# A minibinder against a glycerol-3-phosphate dehydrogenase domain

A phenylalanine on a β-strand, followed closely by two isoleucines and a leucine, is the most distinctive residue of the site examined here. It belongs to the target, a glycerol-3-phosphate dehydrogenase NAD-dependent N-terminal domain-containing protein.

Target sequence: MSFKTKTPLKVAIIGSGNWGSAIAKIVGVNAAKYEEFDYTVKFWVLDETIDGRKLTEIINTQHENVKYLPGHKLSVNVVAVPDLVETAKDADILIFVLPHQFIRRTVDTLAGKIKPSAFAISLIKVG

Starting design, a minibinder of 64 residues: SFAFKGFRVVIRYDPDRNVIVMRIYSGADHEPPDDRLLFIVLMEPDADPMRELRTTLHLVFDDN

This is the structural model for those sequences.
Amino acid sequence: MSFKTKTPLKVAIIGSGNWGSAIAKIVGVNAAKYEEFDYTVKFWVLDETIDGRKLTEIINTQHENVKYLPGHKLSVNVVAVPDLVETAKDADILIFVLPHQFIRRTVDTLAGKIKPSAFAISLIKVG
Amino acid sequence: SFAFKGFRVVIRYDPDRNVIVMRIYSGADHEPPDDRLLFIVLMEPDADPMRELRTTLHLVFDDN
Repeated sequence: MSFKTKTPLKVAIIGSGNWGSAIAKIVGVNAAKYEEFDYTVKFWVLDETIDGRKLTEIINTQHENVKYLPGHKLSVNVVAVPDLVETAKDADILIFVLPHQFIRRTVDTLAGKIKPSAFAISLIKVG
Repeated sequence: SFAFKGFRVVIRYDPDRNVIVMRIYSGADHEPPDDRLLFIVLMEPDADPMRELRTTLHLVFDDN
């Protein structure tokens, strides 16, 4: 009889506005804290240019979403990824932090491209 | 609704959007005021709400 240890769950965050970045800050800390979760949290960020630099590059080197959550550090395990499919394809947990009206289109884009065992939640900020 | 780890959790189905709506309030009061609402979790109708709740709280809150 062999015993299998569970593989840590991979978390991806889909959406990078103010709320999405706030969630990424919290989730990054907690994913690094608990053995249940893989260390790396992928964070889907549309690759805008800010003063001649890609936003994903700024986030991955300075660990700050300078556009949508300025003044707040993201933990180093939060990795900004510009491609939606690359962000989501290996995830066990998908956290959607988009306005509700965009979620269906995003899910349609990802259809057939994510793990069958993945589950999704959408987090809506109140207030 | 039910209490879980010091939160009040209210789960409803929204047929217009075809989603399960989970409202999470600070404090375990049976009828929490609206200003205790922390956030809303939307999930697919076939989701396991307890799995989703446990995972959400673990990722979003430090319970240690």

All structures and outcomes here are computed predictions, and none is a laboratory measurement. Each variant is made from the running best and compared with it, beginning with the starting design.

Variant 1. H58R replaces a histidine in the binder's helix, whose contacts are unknown because the starting design cannot be placed reliably on the target. In the prediction, the H58R mutant looks like a large improvement, and it becomes the running best. R58 lies against target Y34 and F37, forms a salt bridge with target E36 and makes a backbone hydrogen bond to target N30. A flexible side chain with an aliphatic stretch probably fits against the two aromatic residues better than the polar ring of histidine.

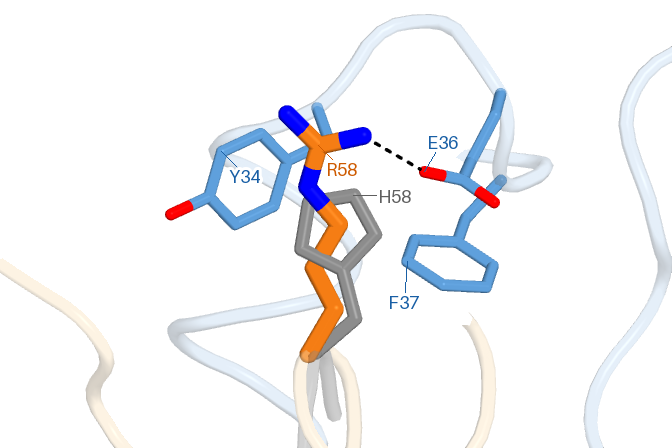
H58R beside target Y34, E36 and F37, with the old side chain in gray, the new one in orange and target residues in blue. Only one of the repeated predictions is pictured each time, with dashes for its possible hydrogen bonds; some don't hold up in repeat predictions, and the text doesn't count them.

Variant 2. M43Y alters a methionine in the binder's fourth strand that grazes target F119. Modelling suggests poorer binding to the target, so the change is dropped. Y43 finds no lasting partner, binder F39 leaves target I121, and binder D62 loses its salt bridge to target K33. The stiff ring may fit badly enough to shift the binder as a whole.

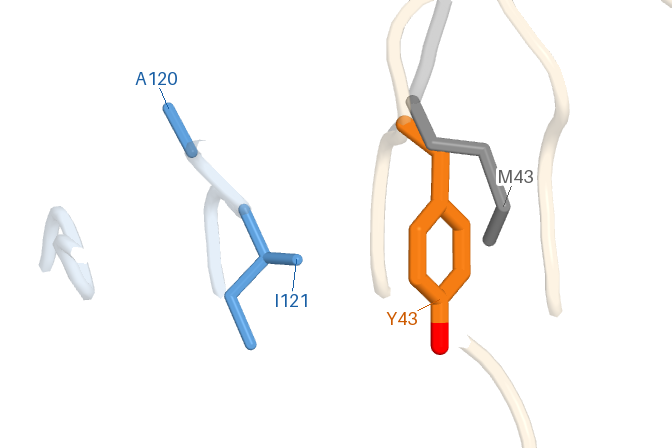
M43Y with target A120 and I121, the old binder superimposed on the new pose.

Variant 3. T56Y replaces a helix threonine that rests against target I121. The predicted effect on affinity is strongly detrimental, and T56 stays. The variant has no dependable bound arrangement from which to read contacts. Most likely the space between the binder's helix and the target's strand holds a small side chain but cannot take a tyrosine.

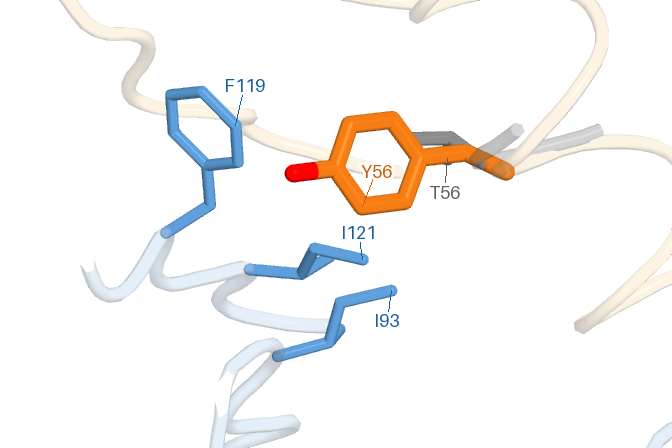
T56Y with target I93, F119 and I121.

Variant 4. L38P/R51I changes a strand leucine whose backbone pairs with that of target I124, and a helix arginine close to the like-charged target K6. After these changes the binder is expected to bind more loosely, and neither is kept. P38 only brushes target I124 and V126, and I51 has no stable contact. Binder D62 gains contacts, while binder F39 and F61 lose some. Proline lacks the amide hydrogen used in strand pairing, which may outweigh any relief of charge repulsion, although the two effects cannot be separated.

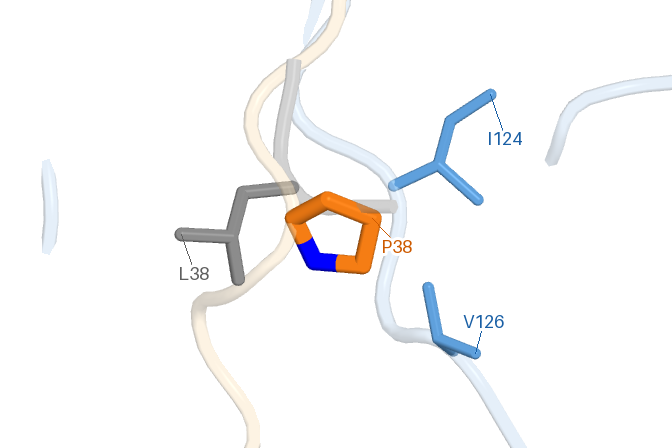
L38P with target I124 and V126.

Variant 5. L59Y replaces a helix leucine that nestles among target V11, V27, A31, F37, I93 and I95 and makes a backbone hydrogen bond to target N30. As modelled, the mutant looks like a long step backward, so L59 remains. The binder can no longer be placed with confidence. This hydrophobic pocket, lying between the target's helix and strands, probably has neither room for a larger ring nor a partner for a buried hydroxyl.

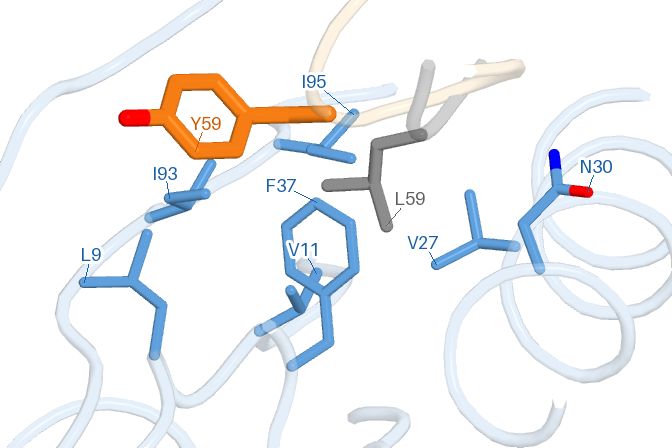
L59Y with target L9, V11, V27, N30, F37, I93 and I95.

Variant 6. E52I replaces a helix glutamate lying against target F119. The calculation suggests much better binding, and E52I joins H58R in the running best. I52 meets the same ring, and binder T55 now also leans on target E36. The gain plausibly comes from covering an aromatic surface with hydrocarbon, since a carboxylate there gives up some of its water and gets little in return.

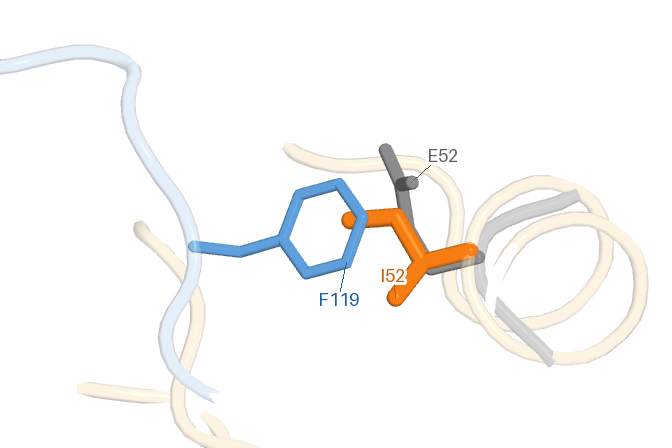
E52I with target F119.

Variant 7. E44N changes a glutamate, in the loop after the binder's fourth strand, that touches target S117. No effect on affinity is expected, and the running best stands. N44 donates a hydrogen bond to the backbone of target P116, while binder T55 loses contact with target F119. The two differences may offset each other, or the new bond may simply replace one to water.

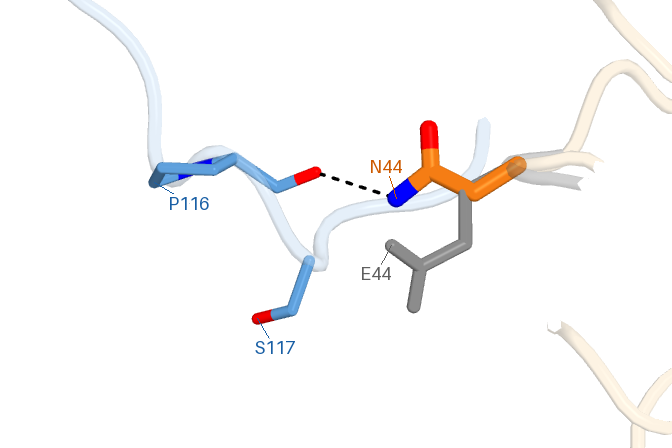
E44N with target P116 and S117.

Variant 8. I52V removes one carbon from the helix side chain that covers target F119. After I52V the binder is predicted to bind as before, so isoleucine stays. V52 still reaches the ring, and elsewhere binder D62 gains contacts as binder T55, R58 and F61 lose some. A smaller branched hydrophobic residue appears sufficient here.

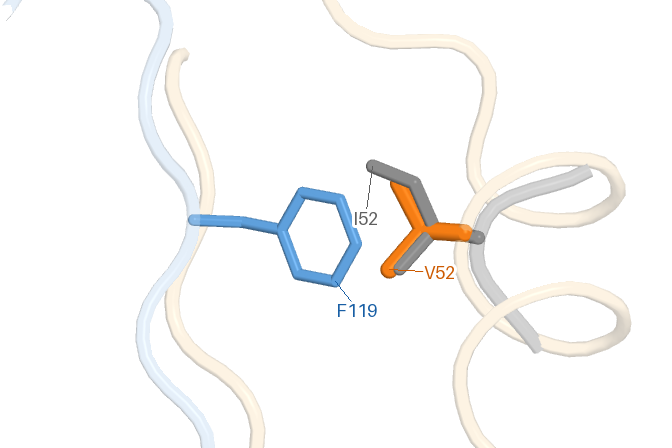
I52V with target F119.

Variant 9. F39A removes a ring on the binder's fourth strand that lies against target I121 and L123. The F39A mutant looks like an improvement in the model, and it is carried forward. A39 only skims target residues I121 through I124, but binder V60 now meets target L123 and binder D62 hydrogen-bonds to target Y34. Binder I40 loses its contact with target I124, and binder F61 its backbone bond to target N30. Removing bulk from the strand may let the helix settle more favorably on the target.

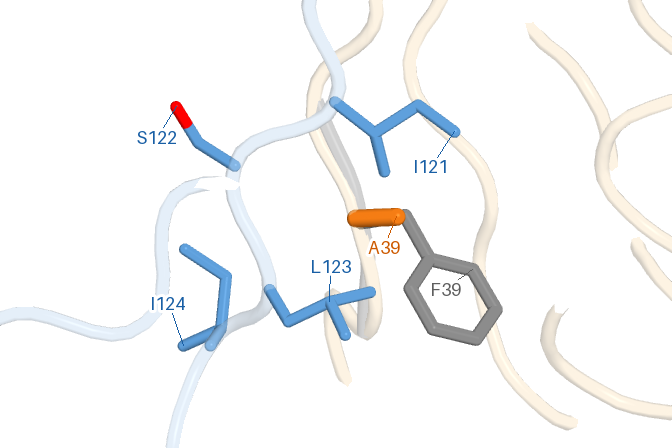
F39A with target I121, S122, L123 and I124.

Variant 10. L42V/N64Y changes a strand leucine that pairs backbone to backbone with target A120, and the binder's terminal asparagine, which lightly touches target V29 and K33. Modelling suggests unchanged binding, and neither change is adopted. V42 keeps the hydrogen bond, and Y64 has no persistent contact. Because position 42 works through its main chain, another strand-friendly residue can presumably serve equally well.

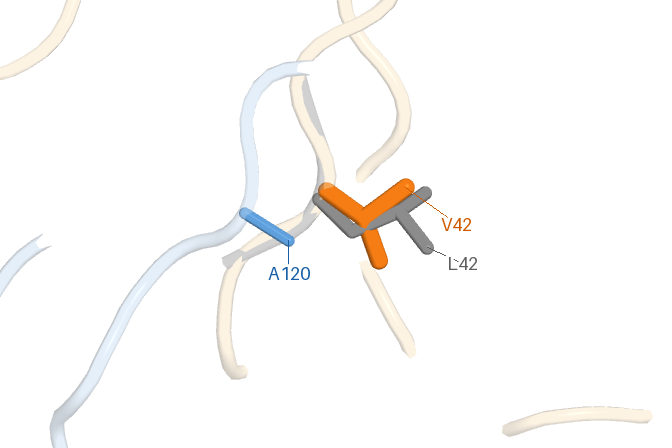
L42V with target A120.

Variant 11. R36E/R58K alters two binder arginines. R36, in a loop, rests on target V126, while R58, in the helix, contacts target N30, Y34, E36 and F37. The expected effect on affinity is negligible, and both arginines stay. The binder's new E36 makes only glancing contact with target V126, and K58 reproduces the interactions of arginine, salt bridge included. Lysine likely substitutes well because it has a similar aliphatic stem.

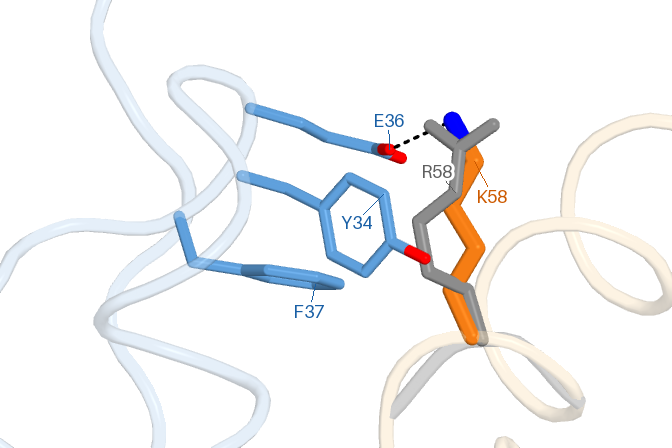
R58K with target Y34, E36 and F37.

Variant 12. D62K reverses the charge of a binder loop residue that has a salt bridge to target K33, a backbone hydrogen bond to target N30, and both packing and a hydrogen bond with target Y34. After D62K the binder is predicted to bind about as before, and D62 is retained. K62 holds none of those interactions steadily, so the contacts do not explain the outcome. Polar bonds at the rim may contribute little when water competes for them.

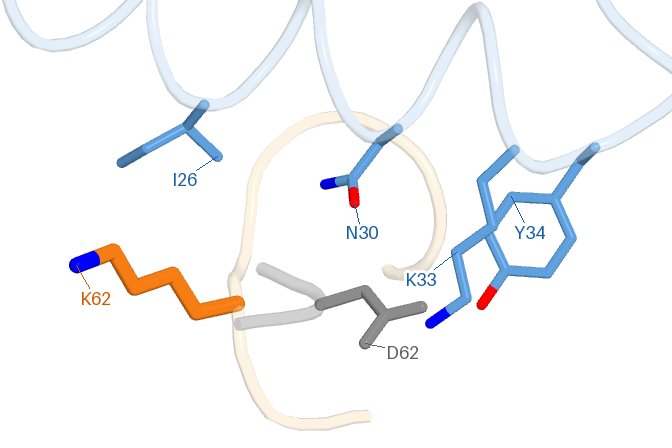
D62K with target I26, N30, K33 and Y34.

Variant 13. R58L replaces the helix arginine that pairs with target E36 and lies on target Y34 and F37. By prediction the mutant looks like an even trade, and R58 stays. L58 keeps the aromatic contacts and the backbone bond to target N30, but the salt bridge disappears, as does the contact of binder T55 with target E36. Since arginine, lysine and leucine all serve, aliphatic packing probably matters more here than charge.

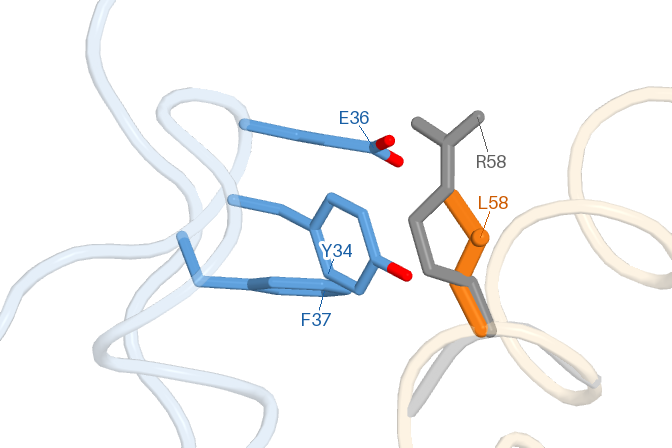
R58L with target Y34, E36 and F37.

Variant 14. I52V/F61Y changes two helix residues, the isoleucine on target F119 and a phenylalanine that just reaches target L123. The calculation points to unchanged binding, leaving the running best as it is. V52 and Y61 make the same contacts as their predecessors. Position 61 seems too peripheral for an added hydroxyl to matter.

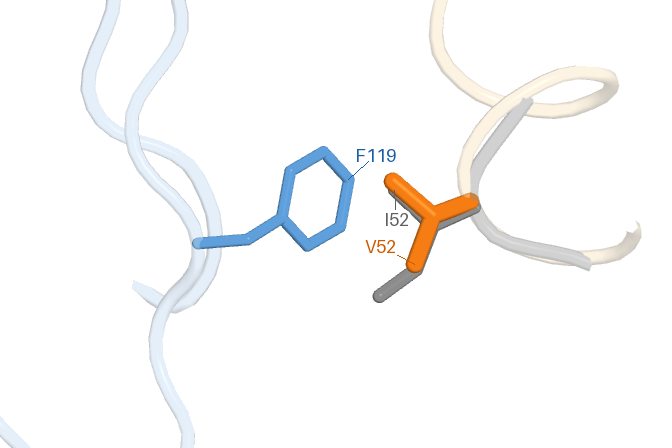
I52V with target F119.

Variant 15. E44P/D63V replaces two acidic loop residues of the binder. E44 now only grazes target P116 and S117, and D63 has no regular partner. The predicted effect on affinity is beneficial, and both changes enter the running best. P44 sits against target S117, and V63 brushes target Y34. Binder D62 gains packing with target N30 and K33, and binder N64 with target Y34, although binder R58 loses its backbone bond to target N30. Proline may stiffen its loop and valine may help the tail lie against the target, but neither can be credited alone.

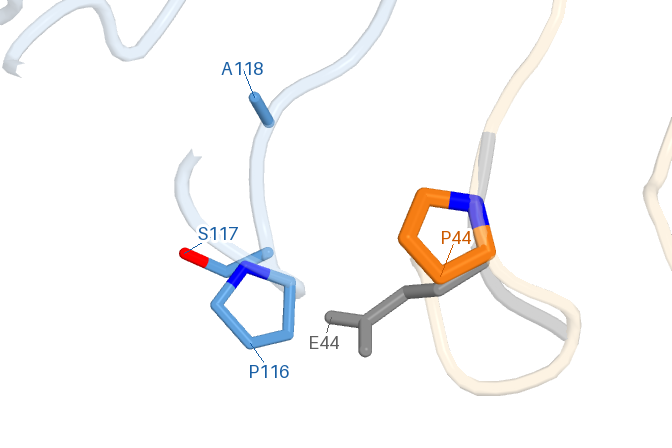
E44P with target P116, S117 and A118.

Variant 16. L42V/I52V shortens both the strand residue paired with target A120 and the helix residue on target F119. After these changes the binder is expected to bind as before, and neither is taken up. Both valines preserve the existing contacts, which fits the tolerance already seen at each position.

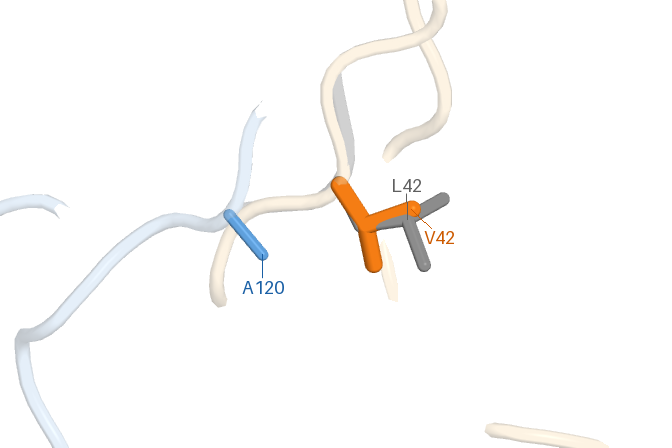
L42V with target A120.

Variant 17. V60I enlarges a helix valine that touches target L123. In the model the V60I mutant looks neither better nor worse, so V60 remains. I60 reaches target I121 as well as L123. The added hydrophobic contact is perhaps too small to make a difference.

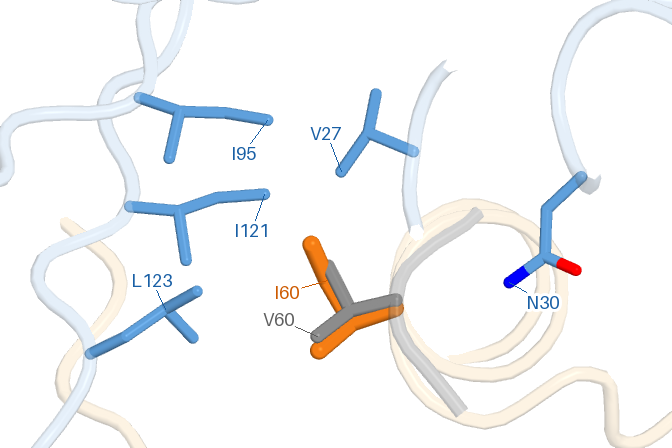
V60I with target V27, N30, I95, I121 and L123.

Variant 18. I52W puts tryptophan in place of the helix isoleucine on target F119. Modelling suggests poorer binding, and the change is set aside. W52 still meets target F119 and extends to target L9, so lost contact is not the explanation. Given that isoleucine and valine fare alike, the position probably prefers a compact nonpolar group to a broad, rigid indole.

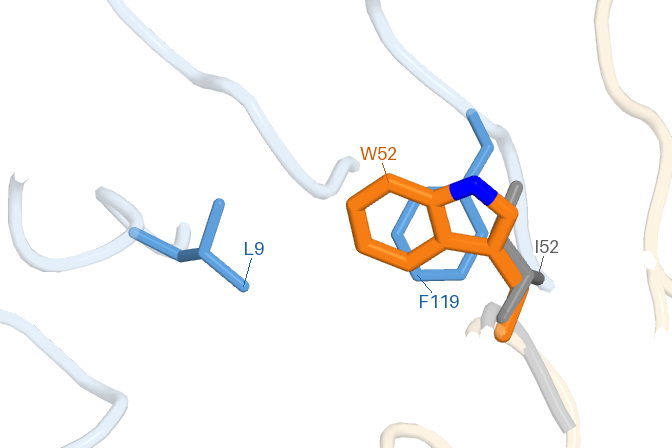
I52W with target L9 and F119.

The best design overall is variant 15, which carries F39A/E44P/E52I/H58R/D63V. Its predicted interface is confident, and its computed binding is far better than that of the starting design.

Final sequence: SFAFKGFRVVIRYDPDRNVIVMRIYSGADHEPPDDRLLAIVLMPPDADPMRILRTTLRLVFDVN

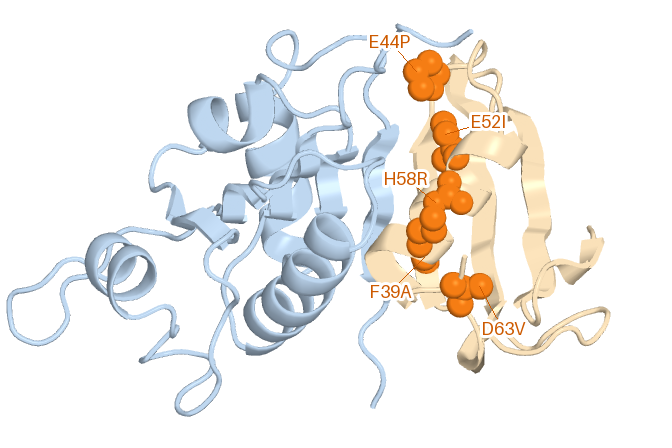
The whole final complex, with the target in pale blue, the binder in pale orange and the side chains that differ from the start as orange spheres.

The predictions favor a binder that pairs a strand with the target's strand and lays a helix over the neighboring hydrophobic surface. Binder L38, I40 and L42 bond through their backbones to target I124, S122 and A120, respectively, while binder V41 covers target F119 and I121. Alanine is preferred to phenylalanine at binder position 39, and proline is probably best kept out of this strand.

On the binder's helix, the predictions favor leucine at 59 for the hydrophobic pocket, a small residue such as threonine at 56 against target I121, and isoleucine or valine both at 52 on target F119 and at 60 on target L123. Position 58 suits an aliphatic stretch against target Y34 and F37, with the salt bridge apparently optional. In the binder's loops, P44 and V63 are favored as a pair, and the charge at 62 seems to matter little. The choices to avoid are glutamate at 52, histidine at 58, and large aromatic side chains at 43, 52 and above all 56 and 59.